# Minibinder design against eukaryotic translation initiation factor 5A-4

Target, eukaryotic translation initiation factor 5A-4: MSDEEHHFESKADAGASKTYPQQAGTIRKNGYIVIKGRPCKVVEVSTSKTGKHGHAKCHFVAIDIFNAKKLEDIVPSSHNCDVPHVNRTDYQLIDISEDGFVSLLTENGNTKDDLRLPTDDTLLNQVKGGFEEGKDLVLSVMSAMGEEQICAVKDIGTKT

Starting binder: NHLSPEEREEMREILEVMEDIIIAIREYLEVLIEEAGDYADELYRMYSYYMKRLNIVNDMLDEL

Computed backbone of the complex, before any changes:
Amino acid sequence: MSDEEHHFESKADAGASKTYPQQAGTIRKNGYIVIKGRPCKVVEVSTSKTGKHGHAKCHFVAIDIFNAKKLEDIVPSSHNCDVPHVNRTDYQLIDISEDGFVSLLTENGNTKDDLRLPTDDTLLNQVKGGFEEGKDLVLSVMSAMGEEQICAVKDIGTKT
Amino acid sequence: NHLSPEEREEMREILEVMEDIIIAIREYLEVLIEEAGDYADELYRMYSYYMKRLNIVNDMLDEL
């Protein structure tokens, strides 16, 4: 019963694909690629030339945008890769809970409070320290393929 | 170019054999990389080396 629907509306967001196809030979450094099911940012691309035999290959070296692990892949230049839709949204920080969750103000005036403080020590100290000092902070949240993470913090506070 | 037609054809034949060998090495490395999974770091280094060599051979072929 759960695996098929006669209504043919199995998902409300069925048109919102997590990835889109792009030919491997067109993916450049600083672009994005899915490797082993992970959204990655390309840090290096090496492509062989197409010679007499037409067997060009792309070698990608990329970094998982969330866990920072290096991933590599080799794909024929003419084949499609999956490219994640990567979004970066800025939110104003309004609170930090005792449990280590942040409360963020959305553009709609709603509160987003499902994210934890970052685990990166530098970001953590900037967010907690700045909030405790009463600074007005904007947090950048990166999202891709169903995951979200605080990736940057910016003080929009007062002039000195 | 400064090569005779005969010299040019001989060089092309040599470079095409080198191209074939490098492509075969790359294809074998691809199999090994897939089998090694998370332990493929050194194999990727070897792959990058032969990719660079292939590009050099193809550049030389283009100049003929």

All structures and changes in binding described here were predicted by computation, and none was measured.

## The target's K52, K57 and I74

Step 1 made the substitutions E19A/E30Q in the binder's first helix. E19 had only grazed the target's G51, K52 and H53, while E30 formed a salt bridge with target K57. The result was a large predicted loss, and the variant could not be placed reliably on the target. Both substitutions removed a negative charge near a target lysine, which may explain the loss, though their shares could not be separated.

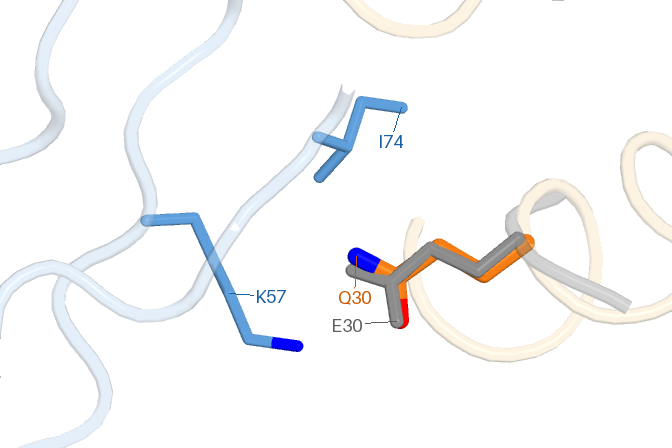
E30Q is overlaid on the starting pose near target K57 and I74, with the old side chain in gray, the new one in orange and target residues in blue. Dashes in these pictures mark polar contacts in a single prediction; the text counts only contacts that most of the models share.

Step 2 returned to the starting design with E30D alone, shortening the partner of target K57 by one methylene. This variant was predicted to bind far worse, and its position on the target was uncertain. Since aspartate kept the charge, the salt bridge probably depended on glutamate's reach as well.

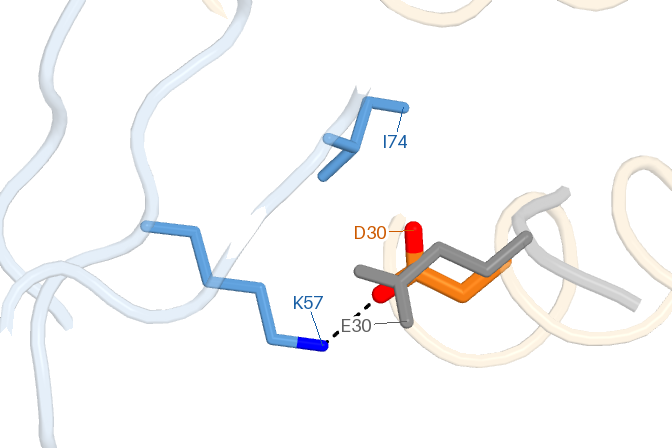
E30D is shown with target K57 and I74.

In step 3, E19Y put an aromatic ring where the binder's glutamate had brushed the target's G51–H53 loop segment. The variant underperformed badly in silico and yielded no dependable complex. The faint original contacts did little to explain so large an effect, although a negative charge near target K52 may have mattered even without a steady salt bridge.

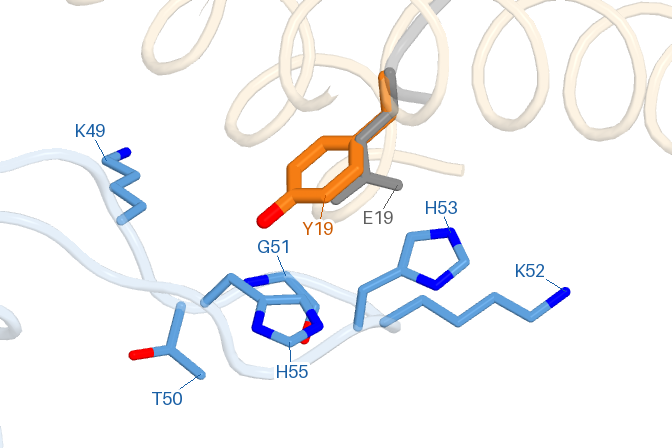
E19Y is overlaid on the starting pose beside target K49, T50, G51, K52, H53 and H55.

Step 4 changed the second helix with Y44F/N55E. Binder Y44 had packed against the target's H59, E72 and I74 and hydrogen-bonded to the backbone of E72. Binder N55 had rested on target S48 and hydrogen-bonded to the backbone of T47 and K49. The pair was predicted to be very harmful, leaving no credible binding mode. Phenylalanine lacks the hydroxyl, and glutamate cannot donate a hydrogen bond as the asparagine amide can, so either could have broken a link to the target's backbone.

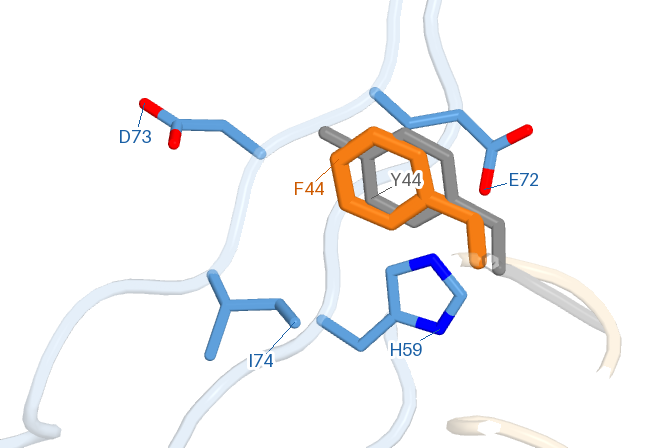
Y44F is shown with target H59, E72, D73 and I74.

Step 5 tried E19F at the binder position that lightly touched target G51, K52 and H53. It was a much poorer predicted binder, again without a trustworthy placement. The similar results for phenylalanine and tyrosine suggested that the hydroxyl was not the issue, and pointed to the lost carboxylate or the added bulk.

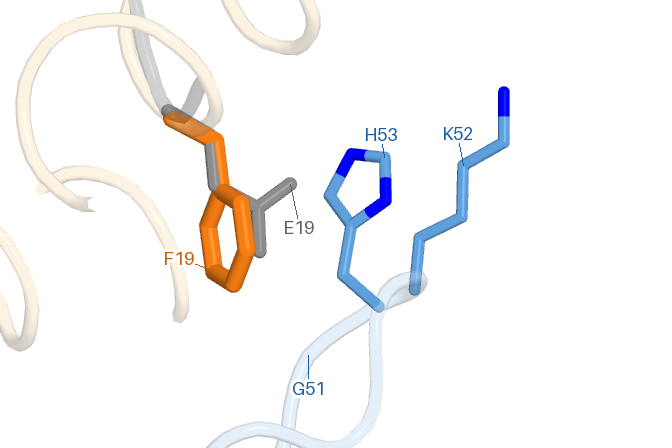
E19F is overlaid on the starting pose next to target G51, K52 and H53.

## The first helix along the K52 loop and K57

Step 6 shortened two binder glutamates with E16D/E27D. E16 had lain against target K52 and formed a salt bridge with it, whereas E27 had no consistent contact. The pair gave a predicted gain and became the current lead. D16 kept the salt bridge, and D27 only skimmed target H55 and K57.

The neighbors shifted too. Binder E19 gained a hydrogen bond to target T50, and binder E19 and I23 both settled against K52. I23 left target H53, and binder M51 left target H59. The shorter acid at position 16 may have held the lysine where more of the helix could meet it, but this step alone could not assign credit.

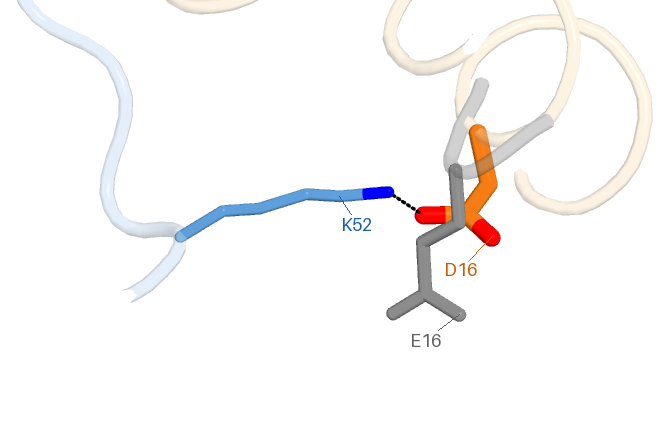
E16D is shown with target K52.

Step 7 introduced I23Y into the current lead, where the isoleucine packed against target K52 and H55. A large predicted loss followed. Y23 hydrogen-bonded to the backbone of target G51 and leaned on H53, while binder D20 gained a hydrogen bond to H53 and binder D62 a salt bridge to target K49. However, binder D16 lost its bridge to K52, and binder E19 and L54 lost their hydrogen bond and packing, respectively, with target T50. The ring appeared to have rearranged the fit along the loop, at a cost the new contacts did not repay.

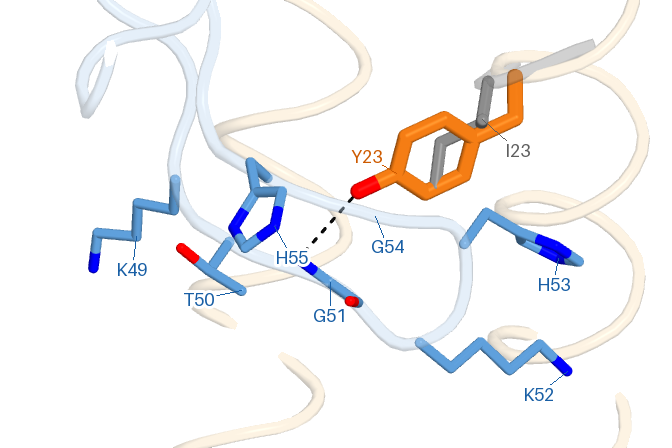
I23Y is shown against the target loop from K49 through H55.

Step 8 reversed a charge with E30R. In the current lead, E30 paired with target K57 and also packed on I74. The variant was predicted to bind much worse, and no convincing complex emerged. Arginine would have set a positive charge against the lysine, so the result supported the need for an acid long enough to reach it.

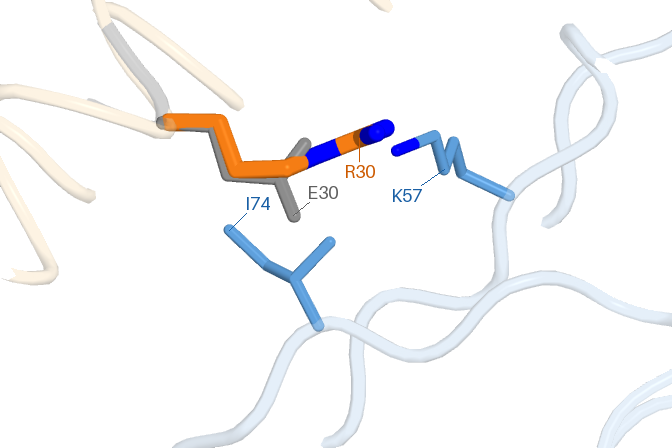
E30R is overlaid on the current lead's pose near target K57 and I74.

Step 9 combined R26K/V31E. Binder R26 had hydrogen-bonded to target S48 and the backbone of H55, and lay against K57 despite their like charges. Binder V31 had no regular contact. The combination underperformed by a wide margin in silico. K26 barely reached K57, and E31 stayed clear of the target. Binder Y44 picked up packing on target D73, but binder D16 and I23 lost their hold on K52, and E19 its hydrogen bond to T50. Lysine may have kept arginine's repulsion without its hydrogen bonds, although V31E could also have been responsible.

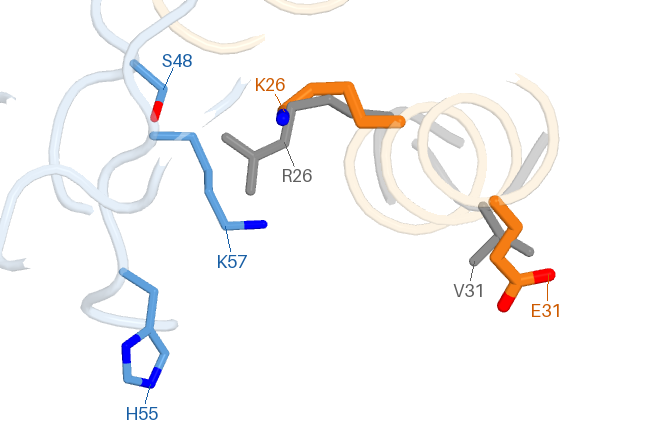
R26K and V31E are shown with target S48, H55 and K57.

Step 10 restored the longer acid with D16E, at the binder position bridged to target K52, while keeping D27. This was a poorer predicted binder than the current lead. E16 made only marginal contact with K52, binder E19 and I23 no longer packed on that lysine, and the hydrogen bond from E19 to target T50 disappeared. These were contacts gained in step 6, so D16 probably organized them. Any contribution from D27 remained unresolved.

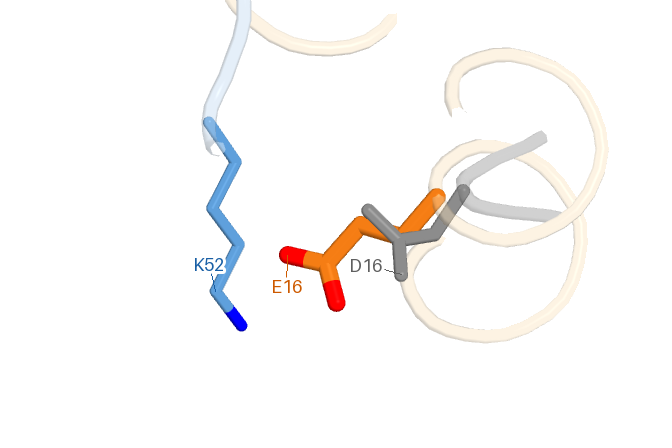
D16E is shown with target K52.

Step 11 removed two binder acids with D20M/D38P. D20 had formed a salt bridge with target K52 in the current lead, and D38, in the loop between the helices, had lightly touched target K36. Together they were predicted to be strongly harmful. M20 packed on target H53, and P38 made no lasting contact. Binder I23 moved onto target G54 and binder D62 paired with K49, while E19 and I23 came away from K52 and E19 lost its bond to T50. Disruption around K52 was a plausible cause, but proline could also have altered the binder's own loop.

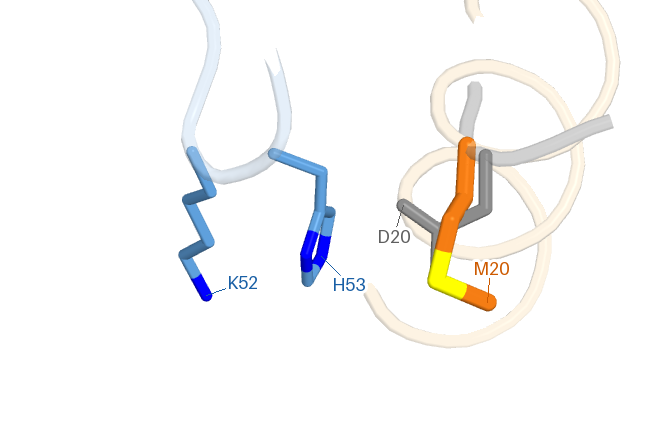
D20M is shown with target K52 and H53.

Step 12 tested R26M, replacing the arginine that hydrogen-bonded to target S48 and the H55 backbone and sat close to K57. The variant was predicted to bind better and became the current lead, carrying D16 and D27 forward. M26 itself had no steady contact with the target. Binder N58 gained a hydrogen bond to the backbone of target K49, and binder L54 stopped packing on T50. Relieving the repulsion with K57 was probably worth more than arginine's hydrogen bonds. That reading also fitted step 9, where lysine had retained the positive charge.

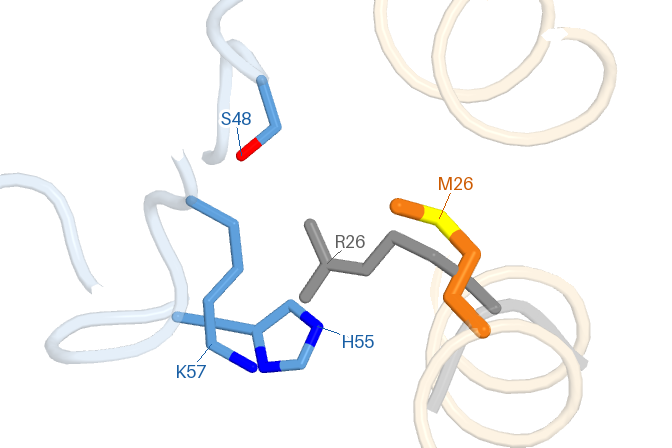
R26M is shown with target S48, H55 and K57.

## The target's strands and adjoining loop

Step 13 made E19Q/Y47D, one substitution in each helix. Binder E19 had packed on target K52, and binder Y47 on target I74. The predicted loss was large, and the variant found no well-defined position on the target. Aspartate offered a charge where a ring had covered a hydrophobic side chain, and glutamine removed an acid beside K52. Either could have accounted for the result.

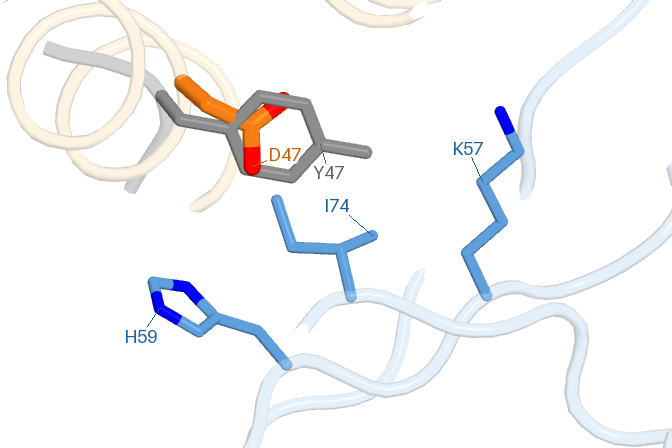
Y47D is shown with target K57, H59 and I74.

In step 14, D41R reversed the charge of a binder aspartate that lay near the similarly charged target E72. The substitution was predicted to be harmless but brought no clear gain, so D41 stayed. R41 formed no persistent contact, not even a salt bridge with E72. Unlike the repulsion at position 26, this one apparently cost little.

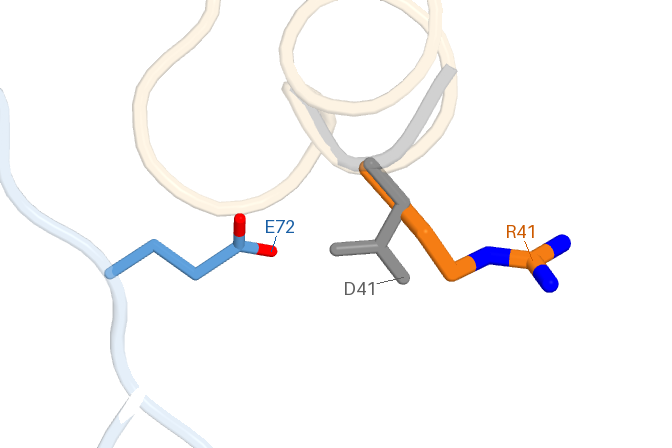
D41R is shown with target E72.

Step 15 tried N58S, where the binder's asparagine packed on target K49 and hydrogen-bonded to its backbone. Predicted binding was essentially unchanged, and N58 was kept. S58 only brushed K49 and T50, while binder E19 and L54 gained packing on T50. Those contacts may have offset the loss, or the asparagine may have contributed little.

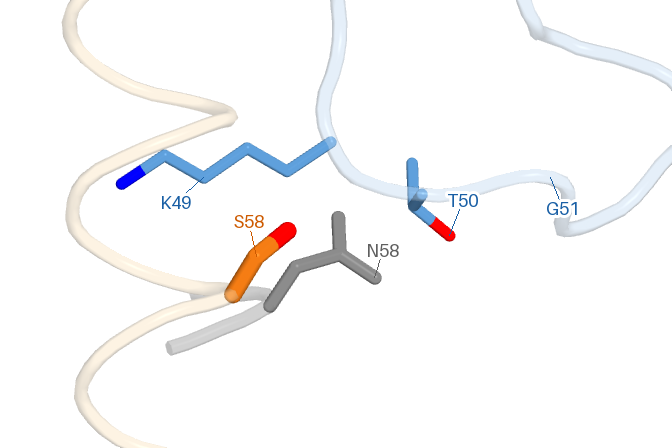
N58S is shown with target K49, T50 and G51.

Step 16 introduced M51D at a binder methionine that spread across the target's S46, T47, S48 and K57. It was a far poorer predicted binder. D51 hydrogen-bonded to S46 but lost the broad packing. Binder N55 also lost its hydrogen bond to the T47 backbone and its packing on S48 and K49. The long, nonpolar methionine had probably seated the second helix in a way that a short, charged side chain could not, even with a lysine nearby.

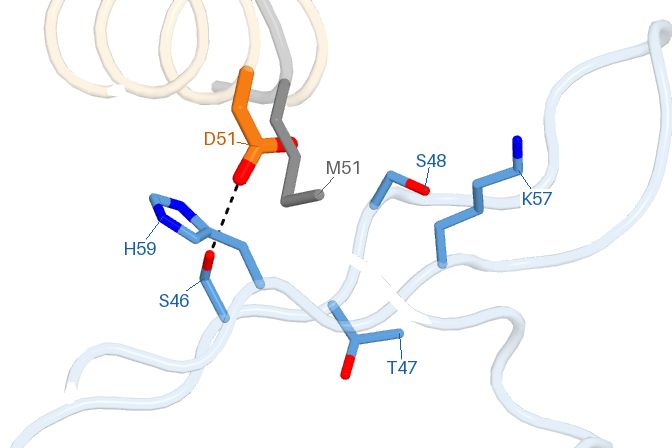
M51D is shown with target S46, T47, S48, K57 and H59.

Step 17 paired E19Y/D20P, where binder E19 had packed on target K52 and D20 had formed a salt bridge with it. The variant underperformed the current lead in silico. Y19 packed on target H53, and P20 had no stable contact. Removing these acids from around K52 was a likely cause, and proline may also have disturbed the helix. The loss was milder than for E19Y alone in step 3, but the parent designs differed, so this did not show that proline had helped.

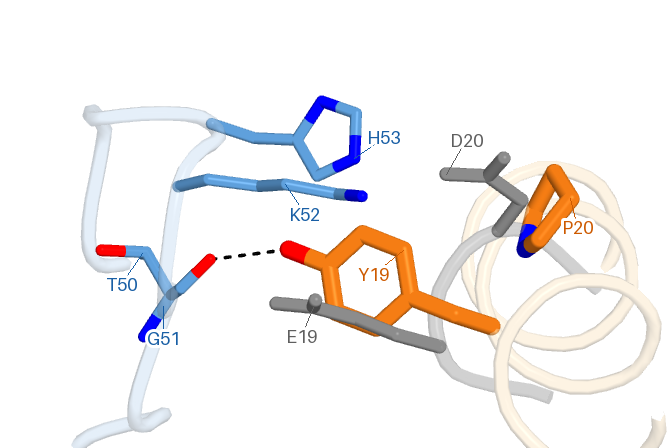
E19Y and D20P are shown with target T50, G51, K52 and H53.

## The interface as a whole

The best design came from step 12 and carried E16D/R26M/E27D. It was predicted to bind far better than the starting design, with a confidently modelled interface.

Best binder: NHLSPEEREEMREILDVMEDIIIAIMDYLEVLIEEAGDYADELYRMYSYYMKRLNIVNDMLDEL

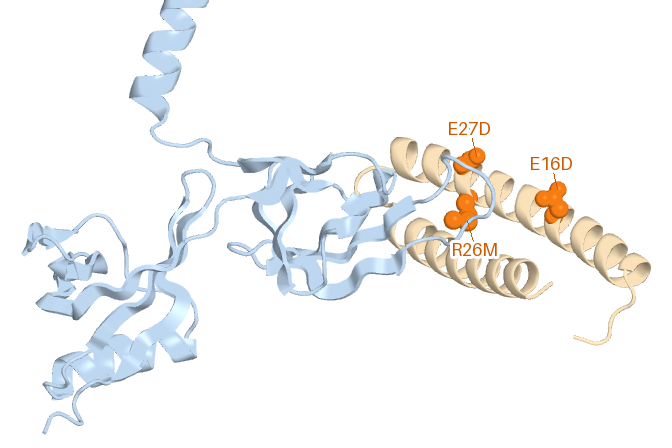
The whole final complex is shown with the target in pale blue, the binder in pale orange and the side chains that differ from the start as orange spheres.

The predictions favored acids matched in length to the target's lysines. Target K52 was best met by binder D16 and D20, with E19 packed alongside. Target K57 called for the longer glutamate at binder position 30 and for neutral methionine over arginine at 26. Binder D59 and D38 made further salt bridges, to target K49 and K36, though neither was tested alone.

On the second helix, the predictions favored a long nonpolar side chain at 51, covering target S46–S48 and K57. They also supported keeping Y44 and Y47 over target I74 and N55 against the T47 and K49 backbone, although these were changed only in pairs. Binder positions 41 and 58 tolerated the substitutions tried.

The changes to avoid, on these predictions, were removing the acids around target K52, lengthening binder D16, shortening or reversing E30, putting aromatic rings at 19 or 23, and placing aspartate at 51. New contacts with target H53 did not make up for a disturbed fit around K52.